# Designing a minibinder against Piso0_002136

A surface that mixes oily side chains, charges and exposed backbone poses a chemical problem: a binder must cover the greasy parts without stranding polar groups away from water. Here the surface belongs to the Piso0_002136 protein of Pichia sorbitophila, and the binder is a helical chain of 94 residues. All structures and outcomes below are computed predictions, so real binding may differ.

Target sequence: MFEFIKSWFQAEPVPESIKTEVKSLVDTNNIMVFSKSYCPYCQSTKSLLDKYSKNYKVVELDEVDNGSVMQRALQEMTGQRTVPNVFINKKHIGGNSDLQSLQAKGALASLIK

Starting binder: SMEEELDYYRNMALQKKNEFRRKLEEARRRGDEEEVFFYRNQVVDYKYLMVIIKAVKKNPELAELEEPGPEYDAIYEMLYEEQKREEEEAARQQ

Predicted starting complex, target first:
């Protein structure tokens, strides 16, 4: 974990092409989920979304070549380092706990419509 | 030494956490929900990093792992929820 710690203070600039790709994914999908295939919180988010819609887009950042750089782009755009990283109608919703909070408040169904 | 480098990174993380905590408080006073979310994530991120640094200082074998194990995901979520509760409590006292 020493190199993991160091990386927080030595991040390289995110290429503009990657920022453009991330923005395009957010802009062209009503529900966009940036995920990792092994993440239990990502699975919880998908399970919640399945109750309302099957038309959400998922990018598994652990399965794409530029996934780690895309995750850094998301952090620069939103402040969020973590997955799941959820957007609905181009608005940044947040992670699993933010999505679960919207569900608990009864506000999620109206956002997805 | 690795211990000296870990102390350096811990001090940097603490400074960053305090910087973003001040920005978070300012954003809350302005009612800027997007900035509140952005700065909350920064505060929690650096709190989490300090937990990781402390773990490696206690058990140097962890330094060789590429990333924190999955048990640290639950710690991040706990820190995030804790931060949200602190913000809500502060808002009620204003």
């Amino acid at each position: 974990m020493f190199e993991f710690i160091k990386s927080w203070f030595q991040a390289e600039p995110v290429p503009e092409s990657i920022k453009t790709e991330v923005k395009s994914l957010v802009d062209t999908n009503n529900i966009m989920v940036f995920s990792k295939s092994y993440c239990p919180y990502c699975q919880s988010t998908k399970s919640l979304l399945d109750k309302y819609s099957k038309n959400y887009k998922v990018v598994e950042l652990d399965e794409v070549d530029n996934g780690s750089v895309m995750q850094r782009a998301l952090q620069e755009m939103t402040g969020q380092r973590t997955v799941p990283n959820v957007f609905i109608n181009k608005k940044h919703i947040g992670g699993n706990s933010d999505l679960q909070s919207l569900q608990a408040k009864g506000a999620l169904a109206s956002l997805i419509k | 030494s690795m211990e000296e480098e870990l102390d350096y990174y811990r001090n940097m993380a603490l400074q960053k956490k305090n910087e973003f905590r001040r920005k978070l408080e300012e954003a809350r006073r302005r009612g800027d929900e997007e900035e509140v979310f952005f700065y909350r994530n920064q505060v929690v991120d650096y709190k989490y990093l300090m937990v990781i640094i402390k773990a490696v200082k206690k058990n140097p074998e962890l330094a060789e792992l590429e990333e924190p194990g999955p048990e640290y995901d639950a710690i991040y979520e706990m820190l995030y929820e804790e931060q949200k509760r602190e913000e809500e409590e502060a808002a009620r006292q204003q």

Substitutions always refer to the binder, and each round is made on, and compared with, the best design so far.

## The binder's second and fourth helices

What do Y46H in helix 2 and Y80F in helix 4 do together? The design ranks lower. Y46 lies against target W8 and F9, whereas the smaller histidine only grazes W8. Phenylalanine lacks the hydroxyl of Y80, and the hydrogen bond and packing with target D98 disappear. Either loss could be responsible.

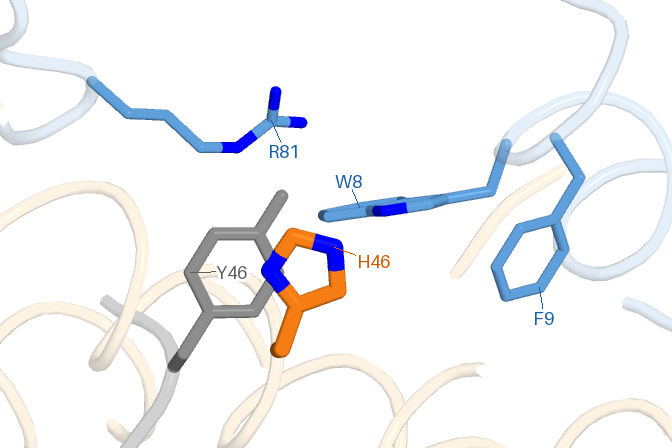
Y46H beside target W8, F9 and R81, with the old side chain gray, the new one orange and target residues blue. Dashes in these pictures mark polar contacts in a single prediction; only those that persist from model to model count as bonds in the text.

How do F37R and F38H, neighbors in helix 2, fare? They rank far lower. F37 covers target Q80, H92 and G94, and F38 rests on target T78 and G79. Arginine finds no lasting contact, and histidine hardly reaches its patch. Glycines leave backbone exposed, which plausibly suits flat, nonpolar rings.

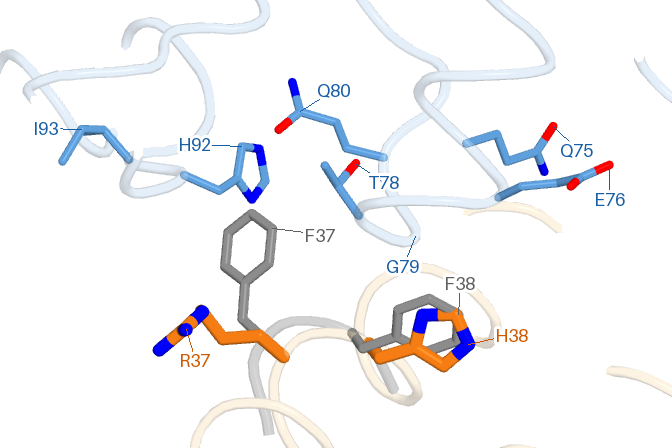
F37R and F38H with target T78, G79, Q80 and H92.

What follows from I52V in helix 2 with D73F in helix 4? The modelled interaction gets stronger, and both are carried forward. The shorter valine keeps target I5 and trades target M1 for F4. D73 meets only target Y41, while phenylalanine spreads across target Y38, C39, P40 and Y41. A ring seems well suited to this aromatic patch, though the round cannot divide the credit.

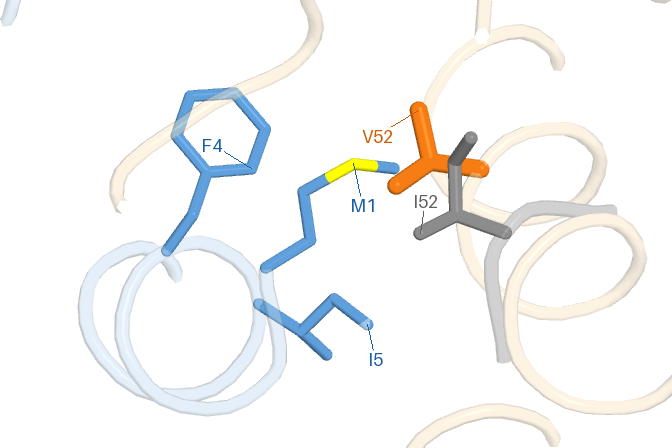
I52V with target M1, F4 and I5, the old binder laid onto the new pose.

What if D45N removes a charge from helix 2? This ranks higher and joins the best design so far. D45, whose salt bridge to target R81 vanished in the previous round, touches target W8 and Q80 and hydrogen-bonds to target T82 and the R81 backbone. Asparagine keeps W8 and bonds instead to the target G79 backbone. A neutral amide is probably easier to bury than an unpaired charge, and it can donate a hydrogen bond.

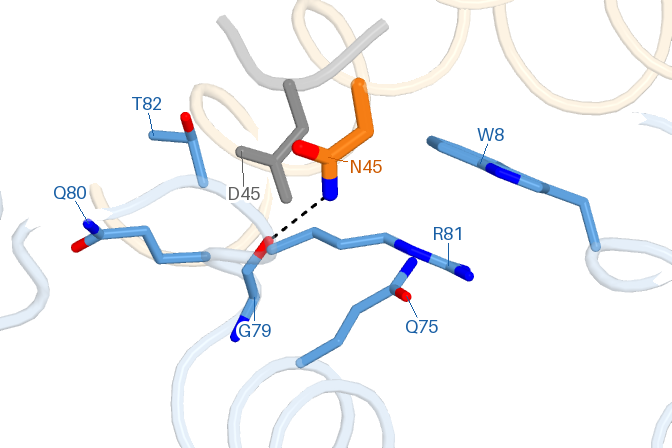
D45N among target W8, G79, Q80, R81 and T82.

Does A74K suit helix 4? The modelled interaction weakens. Alanine sits against target Y41, but lysine holds no consistent contact, perhaps because its long, charged side chain prefers water.

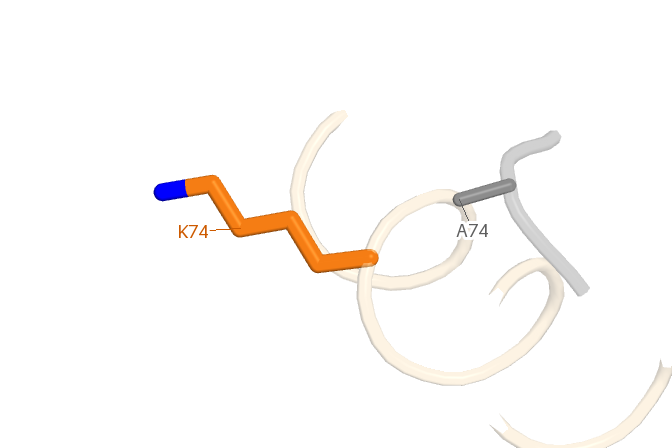
A74K, with the old binder laid onto the new pose and no target residue near enough to draw.

What about E77I and Y80F on the same helix? The pair ranks lower. E77 loses its packing against target Y41 on becoming isoleucine, and position 80 again lets go of target D98. Greasier side chains do not automatically make more contact.

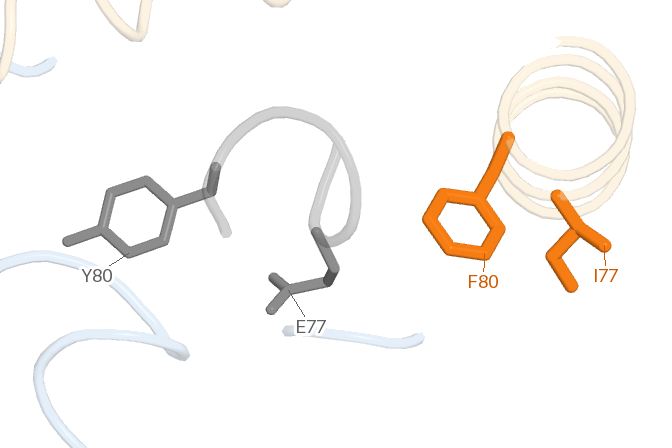
E77I and Y80F, with the old binder laid onto the new pose and no target residue near enough to draw.

How does helix 2 take F38I with N41Q? The predicted interaction becomes much weaker. F38 covers target M77, T78 and G79, and isoleucine keeps none of them. N41 fits against target G79 and Q80, which the longer glutamine merely brushes. Shape may matter here, since both substitutions roughly preserve polarity.

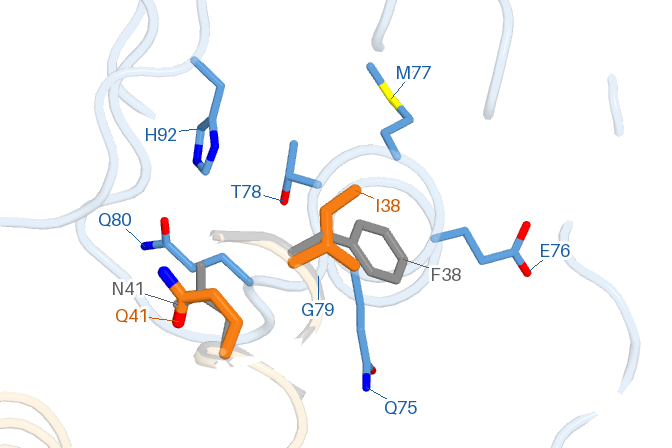
F38I and N41Q beside target M77, T78, G79 and Q80.

## Around the target's N-terminal helix and nearby loops

What happens with Y9F and A13Y in helix 1? The design falls far down the ranking. Phenylalanine retains the tyrosine's packing on target F2, I5, K6 and F9, but cannot hydrogen-bond to target Q10. A13 scarcely meets target F9, whereas tyrosine presses on target I5, W8 and F9 and bonds to their helix's backbone. Meanwhile binder Y46 loses target F9, and binder L49 loses target I5 and F9, suggesting that the new ring displaces existing packing.

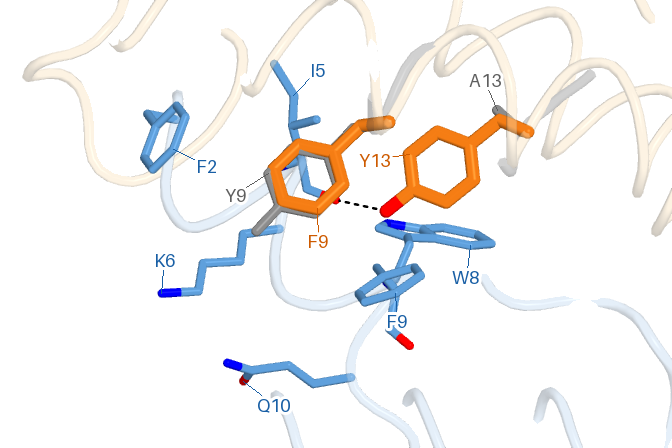
Y9F and A13Y along target F2, I5, K6, W8, F9 and Q10.

Where do L65M, in a loop, and Y76K, in helix 4, leave the design? Much lower in the ranking. Methionine keeps the backbone hydrogen bond to target M1, and lysine still touches target T82. Binder F37 loses target I93, but the contacts do little to explain so large a drop.

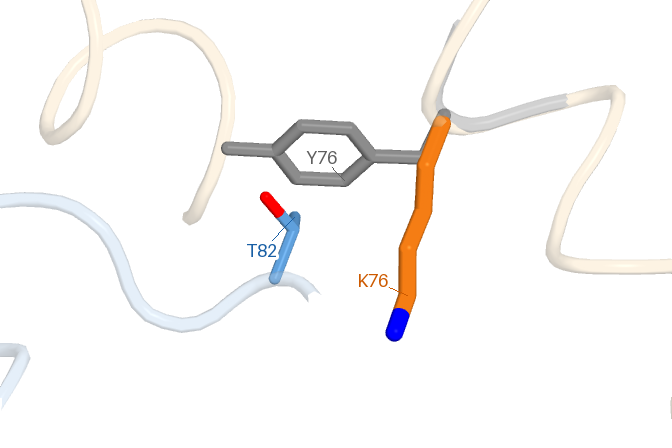
Y76K next to target T82.

What does E66I do in that loop? It weakens the modelled interaction. Both side chains only skim target F4, so the local contacts offer no explanation. Elsewhere, some contacts form while others break, including that of binder Y46 with target F9.

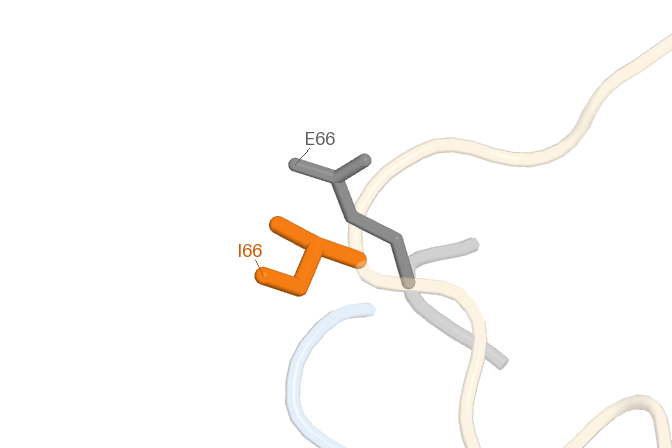
E66I, with no target residue near enough to draw.

Does Y48V in helix 2 make a difference? The ranking is essentially unchanged, and the substitution is not kept. Tyrosine only brushes target F4 and W8, and valine makes no stable contact, so this ring appears to contribute little to the interface.

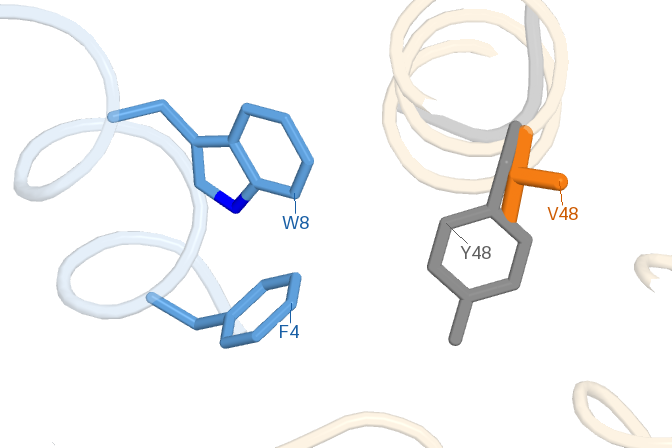
Y48V near target F4 and W8.

## The target's mixed aromatic and polar patches

What is the effect of F73N in helix 4? The modelled interaction gets far weaker. In the best design so far, F73 nestles among target Y38, C39, Y41 and V83, and asparagine holds none of them. Binder E67 also loses its salt bridge to target K36 and hydrogen bond to target Y38. This single substitution supports a real role for the ring in the model.

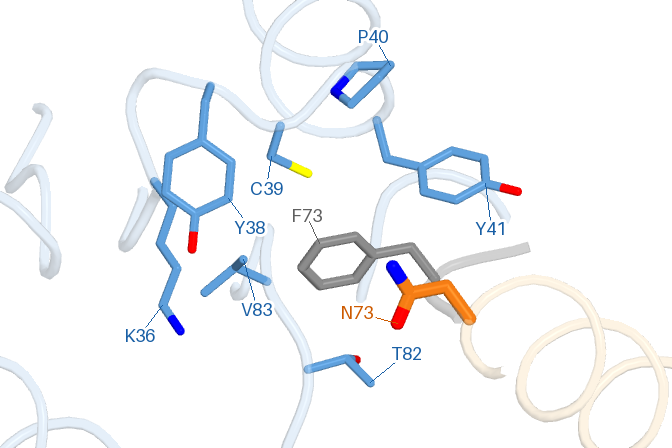
F73N with target K36, Y38, C39, Y41 and V83.

How does F37K in helix 2 compare? It ranks lower. The ring's packing across target H92, I93, G94 and D98 gives way to a hydrogen bond with the target H92 backbone. As with arginine earlier, a flexible, positive side chain seems a poor replacement for a broad face, even near an acidic residue.

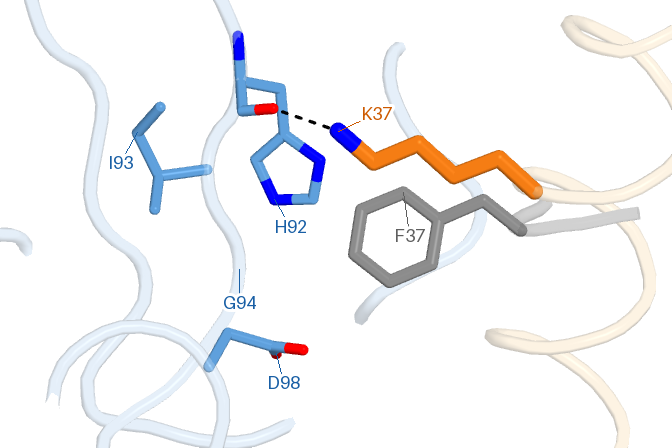
F37K with target H92, I93, G94 and D98.

What comes of V56G in helix 2 with F73Q in helix 4? A much weaker predicted interaction. Valine touches target M1 and I5, while glycine barely reaches M1 and may also loosen the helix. Glutamine keeps target Y41 and bonds to the target V83 backbone, but gives up the ring's packing on target Y38, C39 and V83. Both changes remove nonpolar surface, and either could contribute.

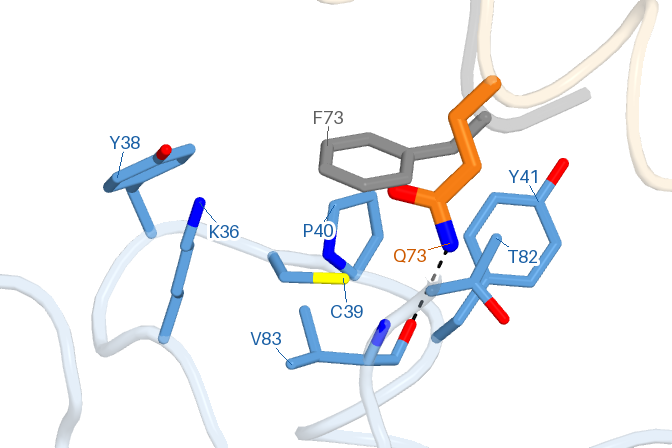
F73Q with target Y38, C39, Y41 and V83.

What does Y46N do in helix 2? It ranks far lower. Like histidine before it, asparagine loses target F9 and only grazes target W8. Binder F37 and F38 shed contacts too. The target's aromatic pair appears to need a large ring opposite it.

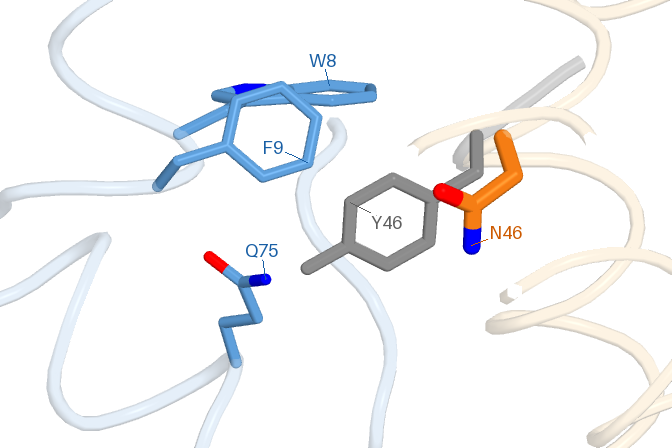
Y46N facing target W8 and F9.

How do N41V in helix 2 and E77I in helix 4 fare together? The design ranks far lower, and the model cannot place the binder with confidence. N41 normally meets target G79 and Q80, and E77 meets target Y41, but the new contacts cannot be read. Branching close to the backbone tends to disfavor helices, which is one possible cause.

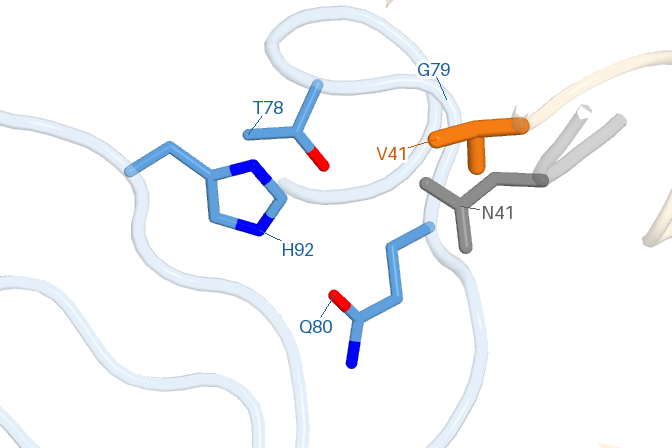
N41V near target T78, G79, Q80 and H92.

What do L6M and M12F bring to helix 1? The modelled interaction gets weaker. Methionine keeps the leucine's contact with target F2 and adds target I5, while position 12 still rests on target F9. However, binder Y9 loses its bond to target Q10, and binder Y46 loses target F9. The added bulk may disturb these neighbors.

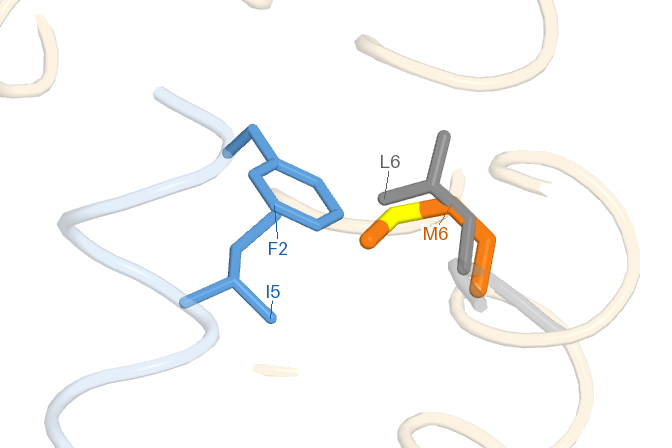
L6M beside target F2 and I5.

## What the target wants

The best design overall carries I52V, D73F and D45N. It ranks far higher than the start, with a confidently predicted interface.

Final binder: SMEEELDYYRNMALQKKNEFRRKLEEARRRGDEEEVFFYRNQVVNYKYLMVVIKAVKKNPELAELEEPGPEYFAIYEMLYEEQKREEEEAARQQ

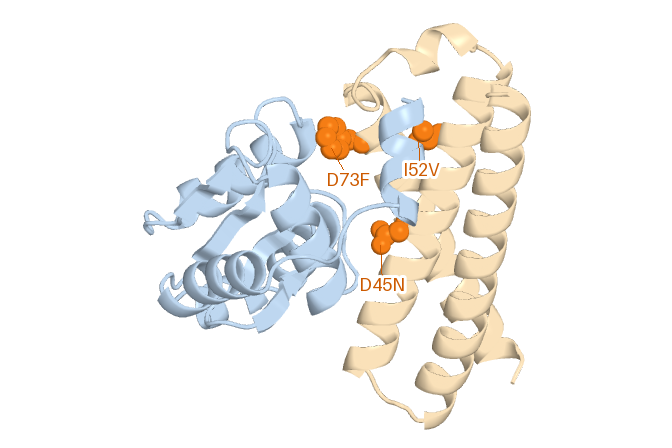
The final complex, with the target pale blue, the binder pale orange and side chains that differ from the start as orange spheres.

The predictions favor aromatic rings on three patches: binder F73 against target Y38, C39, Y41 and V83; binder Y46 against target W8 and F9; and binder F37 across target H92 to G94. Single substitutions support each. At binder position 45, neutral asparagine is favored over aspartate, and small alanine is preferred to lysine at 74.

Evidence for keeping binder F38, N41, E77 and the hydroxyls of Y9 and Y80 is less direct, because they change only in pairs. Binder L49, V52, I53 and V56 supply nonpolar packing against the target's N-terminal helix, while the backbone of binder L62, A63 and L65 holds target M1. Binder Y48 appears dispensable.

The predictions argue against replacing the main rings with small polar or charged side chains, against adding bulk to helix 1 where the target is already covered, and against assuming that a greasier residue or a new hydrogen bond makes up for lost fit.